A lone histidine stands among the glutamines, alanines and larger nonpolar side chains of a site formed by helices and strands on a YCII-related domain-containing protein from Actinomycetes. This protein is the target, and the binder is a nanobody.

Target sequence: MKYLILMHVDPEVLESLSAEQQQAIGAGHEAFMAKTTETGEMLSTHALGAPSQSKVVRSRNGKPETVDGPFAETKEFMGGYYLLDVESEERAIELAGEIPDASIDGLALEIRPVMFSAGADI

Starting nanobody: QLQLVESGGGLVQPGGSLRLSCEASGFDLNSYPVGWYRQAPGKQRELVAFISYIFMTGYADSVKGRFTISRDNAKNTVYLQMNSLRPEDTAIYYCAAELSSSGGSYDYWGKGTPVTVSS

Folding the sequences together gives this model.
Amino acid sequence: MKYLILMHVDPEVLESLSAEQQQAIGAGHEAFMAKTTETGEMLSTHALGAPSQSKVVRSRNGKPETVDGPFAETKEFMGGYYLLDVESEERAIELAGEIPDASIDGLALEIRPVMFSAGADI
Amino acid sequence: QLQLVESGGGLVQPGGSLRLSCEASGFDLNSYPVGWYRQAPGKQRELVAFISYIFMTGYADSVKGRFTISRDNAKNTVYLQMNSLRPEDTAIYYCAAELSSSGGSYDYWGKGTPVTVSS
């Protein structure tokens, strides 16, 4: 079963992290990727740029229009994700708790089941 | 004027340590992925380490456990802490950032800082 684990971030929390906290996040993600790759549960991961780098394409009078992002003015933004293939939702929740973001106030993980997949490589 | 300036390179003995700095001016470095690359004479430039906006990091296998990338948002600077240096680490080290305005086809590069590891 495939789950998308969304990493939600508060930019102010990210800006406030110490060098030691940054190193712990980096090392924790590296360990998580290594573990889930070895078990075959890791399909892909992507870290995204800041919301200020985004563009939004939406319809205006039936025609596409591009404007600068973010899509919505919110405190938290999606900063990246893991795509996992696991045996159960309980396993997805367990693995999400192992991602370093789960232990940092102001960061959060959202677990969404994947209902459809397409692409050359997963 | 957008600039990346590397510093902190030099001559060091095997087993020693250096801390490289990459300071950005004209843009906010902490909003972009930042990478450290190195190029030894006669070799292709290779990725050494990167740090993302959300502090996901990665390292070349040859430097894992010895090198650490971090950033200081207040100083608009990214660091590469290099420990347990080996002669094979001798290279020019470059800082690079990928800006959103380029759509992934633009990279900003510093001029490089030389690192020499020898007795």
């Amino acid at each position: 079963m495939k789950y998308l684990i969304l990493m939600h971030v508060d930019p102010e929390v990210l800006e406030s992290l110490s060098a030691e906290q940054q190193q712990a996040i980096g090392a924790g993600h590296e360990a998580f990727m290594a573990k889930t790759t070895e078990t075959g549960e890791m399909l892909s991961t992507h870290a995204l740029g800041a919301p200020s780098q985004s563009k939004v394409v939406r319809s205006r009078n039936g025609k596409p229009e591009t404007v600068d992002g973010p899509f919505a003015e919110t405190k938290e933004f999606m900063g990246g994700y893991y795509l996992l293939d696991v045996e159960s939702e309980e396993r997805a929740i367990e693995l999400a708790g192992e991602i370093p973001d789960a232990s940092i106030d102001g960061l959060a993980l959202e677990i969404r089941p994947v209902m459809f997949s397409a692409g050359a490589d997963i | 004027q957008l600039q990346l300036v590397e510093s902190g390179g030099g001559l060091v003995q095997p087993g020693g340590s250096l801390r490289l700095s990459c300071e950005a001016s004209g843009f906010d470095l902490n909003s972009y992925p930042v990478g450290w690359y190195r190029q030894a004479p006669g070799k292709q430039r290779e990725l050494v380490a990167f740090i993302s906006y959300i502090f996901m990091t990665g390292y070349a296998d040859s430097v894992k456990g010895r090198f650490t990338i971090s950033r200081d948002n207040a100083k608009n600077t990214v660091y590469l802490q290099m420990n347990s240096l080996r002669p094979e680490d001798t290279a020019i080290y470059y800082c690079a950032a990928e800006l959103s305005s380029s759509g992934g086809s633009y990279d900003y590069w510093g001029k490089g800082t030389p690192v020499t590891v020898s007795s």

All structures and outcomes here are a model's predictions, plausible but untested by experiment. Residues are numbered sequentially along each chain, not by an antibody scheme. Each candidate is made from the best design so far, the incumbent.

The first candidate carries methionine in place of Phe55 in CDR2 and tyrosine in place of Ser100 in CDR3. What these swaps do to predicted binding is leave it about as it is, so the incumbent stays. Phe55 lies against the target's Leu14, Leu17, Gln22 and Ile25, while methionine keeps only Gln22 and Ile25. Position 100 makes no lasting contact either way. A flexible nonpolar chain may be an adequate substitute for the ring, though neither swap is tested alone.

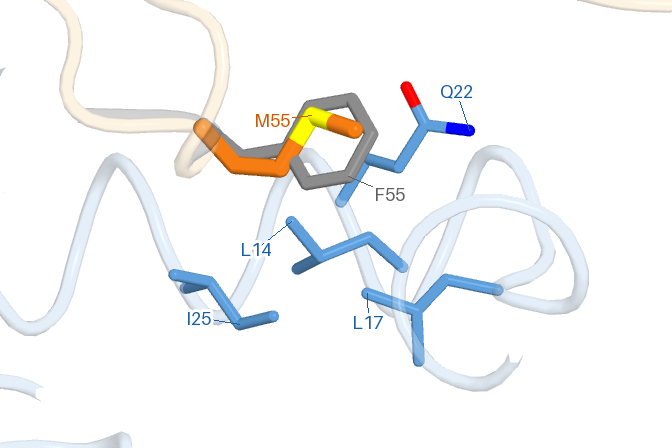
Methionine (orange) in place of Phe55 (gray), with the target's Leu14, Leu17, Gln22 and Ile25 in blue. Here and below, any dashes link polar atoms that lie close in one sampled model; the text counts only contacts that most of the models share.

Next comes valine in place of Tyr53 in CDR2. Judged against the incumbent, this candidate's predicted hold is looser. Tyrosine rests on the target's Leu14 and Ala50, and with valine the model finds no reliable placement for the nanobody. The short, branched side chain probably cannot span the same surface.

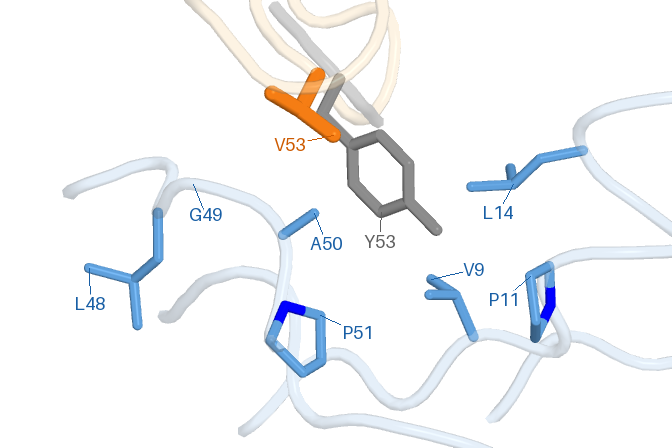
Valine in place of Tyr53, near the target's Leu14, Gly49, Ala50 and Pro51.

With aspartate in place of Ser52 in CDR2 and threonine in place of Ser100, the nanobody is expected to be a weaker binder. Its Ser52 only grazes the target's Ala47, and Ser100 has no steady partner. The new complex is too uncertain to read, but a charge beside nonpolar Ala47 could be costly to bury.

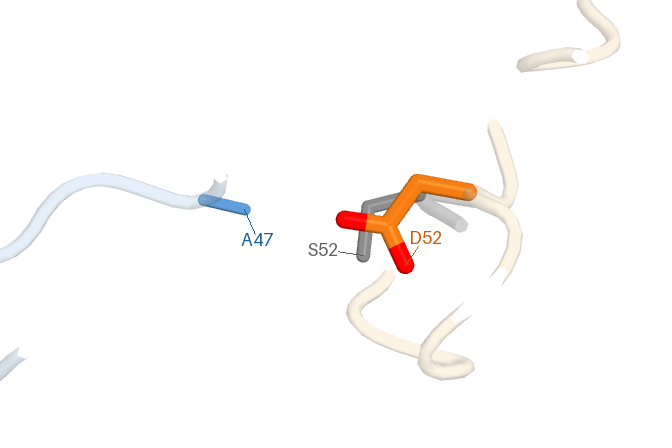
Aspartate in place of the binder's Ser52, beside the target's Ala47.

Glycine in place of the binder's Ser52 weakens computed binding. Serine's light touch on the target's Ala47 gives way to a complex with no dependable arrangement. Glycine allows the backbone more freedom, so CDR2 may hold its shape less well.

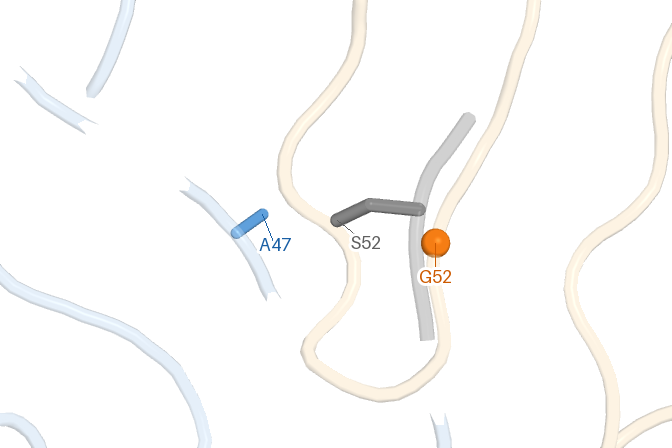
Glycine in place of the binder's Ser52, beside the target's Ala47.

The candidate with tryptophan in place of Phe55 behaves in the model as a poorer binder. Phenylalanine fits among the target's Leu14, Leu17, Gln22 and Ile25, whereas the tryptophan version cannot be positioned with any certainty. The double ring may be too bulky for a space that accepts phenylalanine or methionine.

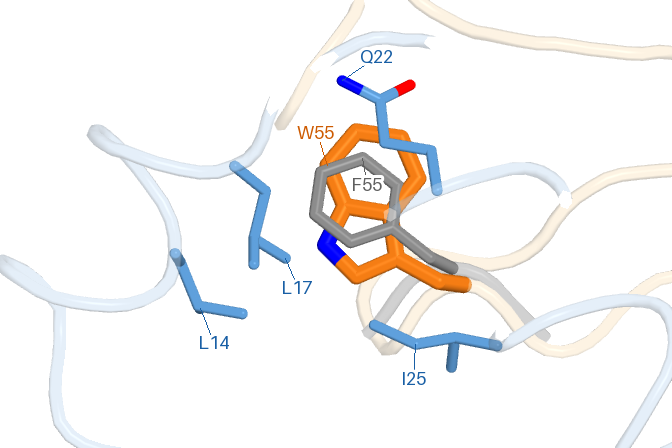
Tryptophan in place of Phe55, with the target's Leu14, Leu17, Gln22 and Ile25.

With methionine in place of Thr57 in CDR2, the binder's predicted hold is stronger. Threonine just brushes the target's Gly26, while methionine lies along Gln22, Gln23 and Gly26, and a backbone hydrogen bond appears between framework Ile69 and the target's Gln23. Glycine leaves an open patch on a helix, which the longer side chain plausibly covers. This candidate becomes the incumbent.

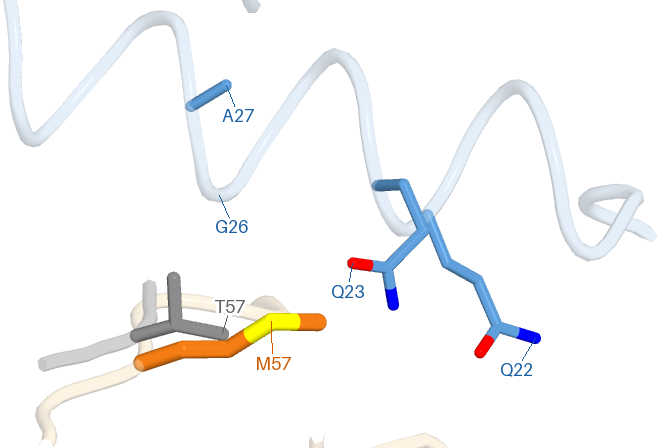
Methionine in place of Thr57, with the target's Gln22, Gln23, Gly26 and Ala27.

On that background come valine in place of Ser52 and methionine in place of Tyr53. Their predicted effect is to weaken binding. Valine, like serine, only skims the target's Ala47. Tyr53 covers the target's Leu14, Gly49, Ala50 and Pro51, but methionine meets Phe77 instead. The nanobody shifts, and its Ile54 leaves the target's Met7, Ala47 and Gly79 for Leu14 and Leu107. Losing the ring may unseat the loop, although valine could contribute.

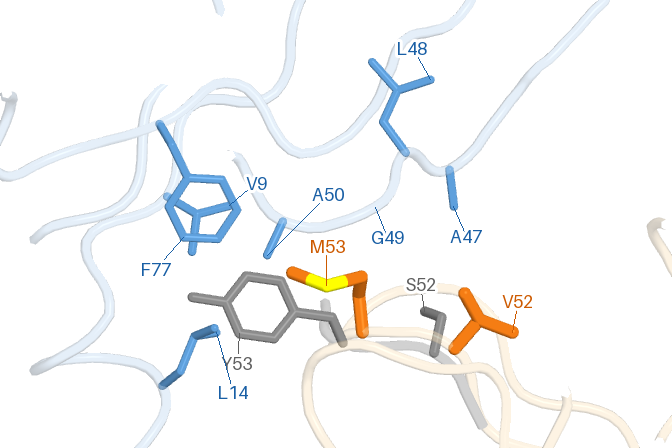
Valine in place of Ser52 and methionine in place of Tyr53, with the target's Leu14, Ala47, Ala50 and Phe77.

Another candidate has leucine in place of Ser31 in CDR1 and methionine in place of Ser52. Beside the incumbent's, its modelled grip is far looser. In the incumbent, Ser31 shares a backbone-to-backbone hydrogen bond with the target's Ala50, and Ser52 sits at the edge of the target's Ala47. The candidate yields no trustworthy structure, so crowding by either larger side chain is only a guess.

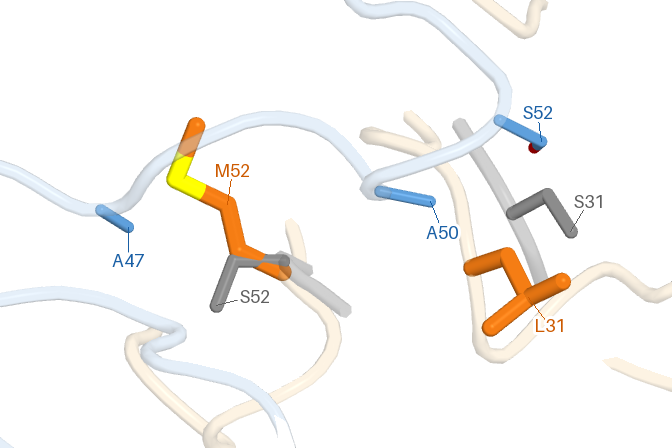
Leucine in place of Ser31 and methionine in place of the binder's Ser52, with the target's Ala47, Ala50 and Ser52.

With aspartate in place of Ser31, the nanobody is predicted to bind about as well as the incumbent. The backbone bond to the target's Ala50 is replaced by packing against that residue, a hydrogen bond to the target's Ser52 and a backbone hydrogen bond to its Gln53. Polar groups must shed water to pair up, which may make this an even trade. The incumbent keeps its serine.

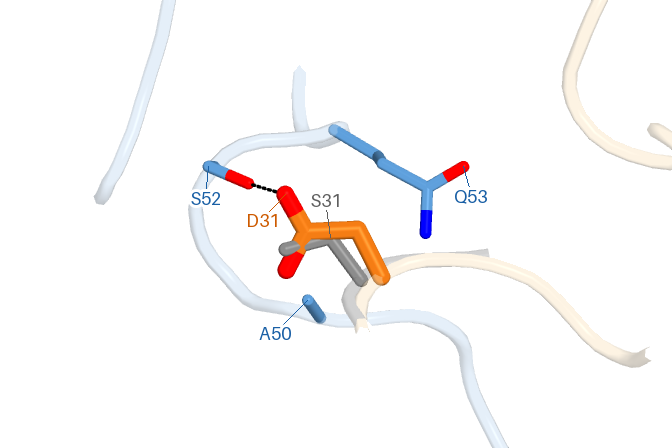
Aspartate in place of Ser31, with the target's Ala50, Ser52 and Gln53.

Methionine in place of Ser31 weakens predicted binding. The backbone bond to the target's Ala50 goes, leaving only glancing contact with Ala50 and Gln53. CDR2 also adjusts: Tyr53 trades the target's Pro51 for Gly49 and Phe77, while Ile54 and Met56 lose the target's Met7 and Met33, respectively. A long nonpolar chain seems ill suited to this polar edge.

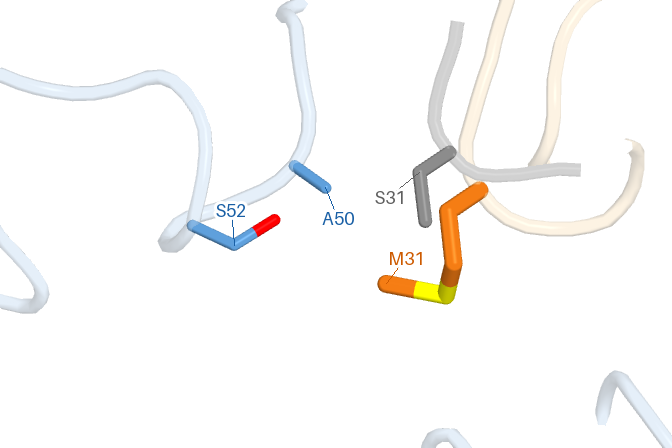
Methionine in place of Ser31, with the target's Ala50 and Ser52.

The candidate with proline in place of Ser52 behaves as a much improved binder in the model. Where serine hardly reaches the target's Ala47, proline sits against it. The binder's Asn30 gains a hydrogen bond to the target's Glu15, and its Met56 and Ser70 pick up the target's Met7 and Ala19, although Met57 and Ile69 let go of Gln23. Proline is compact and restricts the backbone, so it may hold CDR2 in a shape that fits, the reverse of glycine's likely effect. The new incumbent carries Pro52 and Met57.

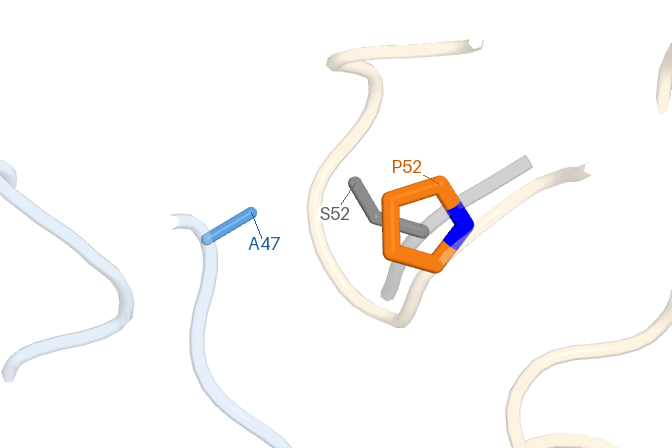
Proline in place of the binder's Ser52, beside the target's Ala47.

With aspartate in place of Ser31 and arginine in place of Ser102 in CDR3, the computed hold is far weaker. Aspartate retains the backbone hydrogen bond that Ser31 now makes to the target's Gln53, and adds contact with its Ala50 and a hydrogen bond to its Ser52. The binder's Met57 regains the target's Gln23, while position 102 has no stable contact before or after. These contacts do not explain the loss.

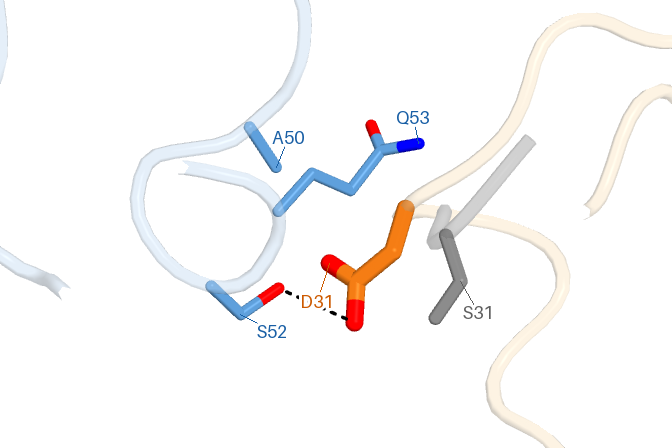
Aspartate in place of Ser31, with the target's Ala50, Ser52 and Gln53.

Now take aspartate in place of Ser31 with leucine in place of Pro33, both in CDR1. What this pair does to predicted binding is strengthen it. Serine's backbone bond to the target's Gln53 gives way to hydrogen bonds from aspartate to the target's Ser52 and Gln53, with packing against the latter. The binder's Asn30 loses its bond to Glu15 on the target. Neither residue at position 33 steadily engages the target, but removing proline might let the loop present aspartate better. The credit belongs to the pair, and both swaps enter the incumbent.

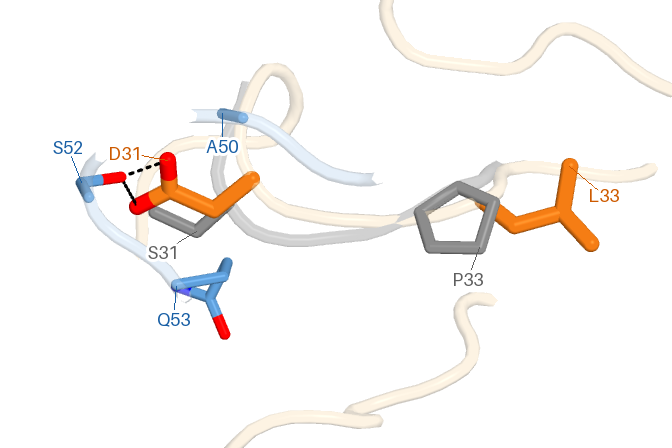
Aspartate in place of Ser31 and leucine in place of Pro33, with the target's Ala50, Ser52 and Gln53.

A further candidate has asparagine in place of Met56 and threonine in place of Met57. Judged against the incumbent, its expected hold is far looser. Met56 nestles among the target's Met7, Ala47, Tyr82 and His29, the site's lone histidine. Asparagine hydrogen-bonds to His29 and still meets Ala47, but gives up Met7 and Tyr82. Threonine loses the target's Gln22 and scarcely reaches Gly26. The new hydrogen bond apparently cannot repay the packing lost at both positions.

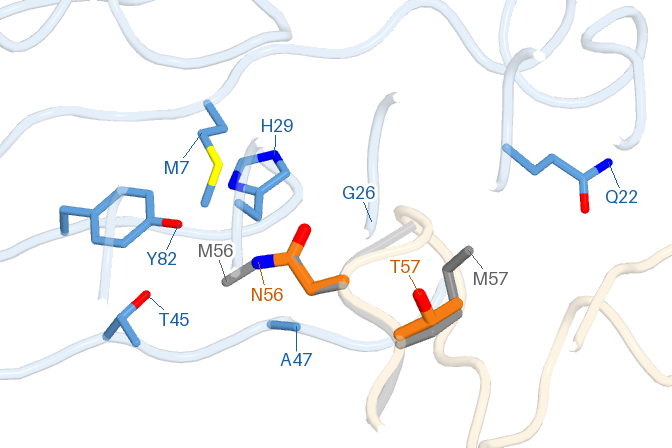
Asparagine in place of Met56 and threonine in place of Met57, with the target's Met7, Gln22, Gly26, His29, Ala47 and Tyr82.

With lysine in place of Gly58 in CDR2 and glycine in place of Ser101 in CDR3, the nanobody is predicted to be a weaker binder. Position 58 has no regular partner in either form, and position 101 loses only a faint touch on the target's Gln53. The contacts explain little, though removing one glycine and adding another could alter loop shapes.

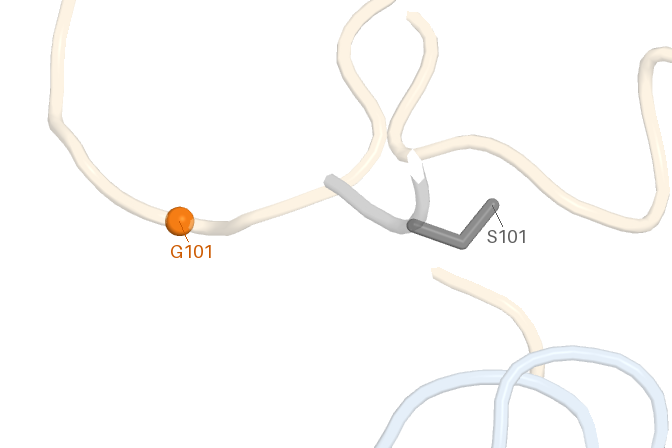
Glycine in place of Ser101, with the old binder laid onto the new pose and no target residue near enough to draw.

The best design overall carries Asp31, Leu33, Pro52 and Met57. It is predicted to bind far better than the starting nanobody, and its interface is modelled with confidence.

Final sequence: QLQLVESGGGLVQPGGSLRLSCEASGFDLNDYLVGWYRQAPGKQRELVAFIPYIFMMGYADSVKGRFTISRDNAKNTVYLQMNSLRPEDTAIYYCAAELSSSGGSYDYWGKGTPVTVSS

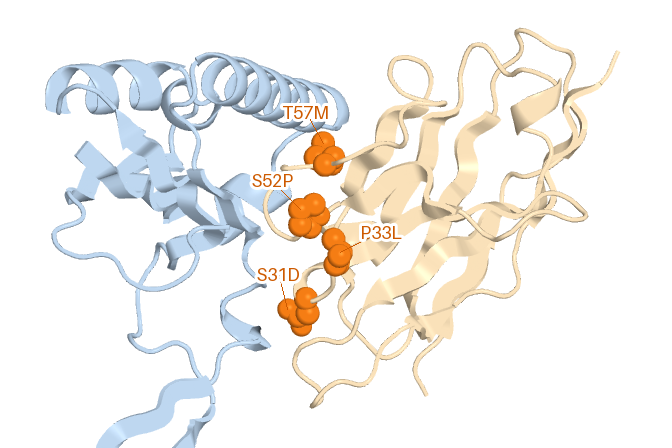
The whole final complex, with the target pale blue, the binder pale orange and the side chains that differ from the start as orange spheres.

Against this target, the predictions favor an interface carried by a largely nonpolar CDR2. That means compact, rigid proline at position 52 against the target's Ala47, tyrosine at 53 across Leu14 and Gly49 to Pro51, and phenylalanine, or perhaps methionine, at 55 beside Gln22 and Ile25. The binder's Ile54, never varied, covers the target's strands. Long, flexible methionines suit positions 56 and 57, one beside the target's His29 and the other over its Gly26. At the polar edge formed by the target's Ser52 and Gln53, the binder's Asp31 is favored when paired with Leu33.

The predictions argue against glycine at binder position 52, valine at 53, tryptophan at 55, methionine at 31, and shortening both 56 and 57 to polar residues. Aspartate, valine or methionine at 52, methionine at 53, leucine at 31, lysine at 58, glycine at 101 and arginine at 102 also call for caution, though each is seen only alongside another swap.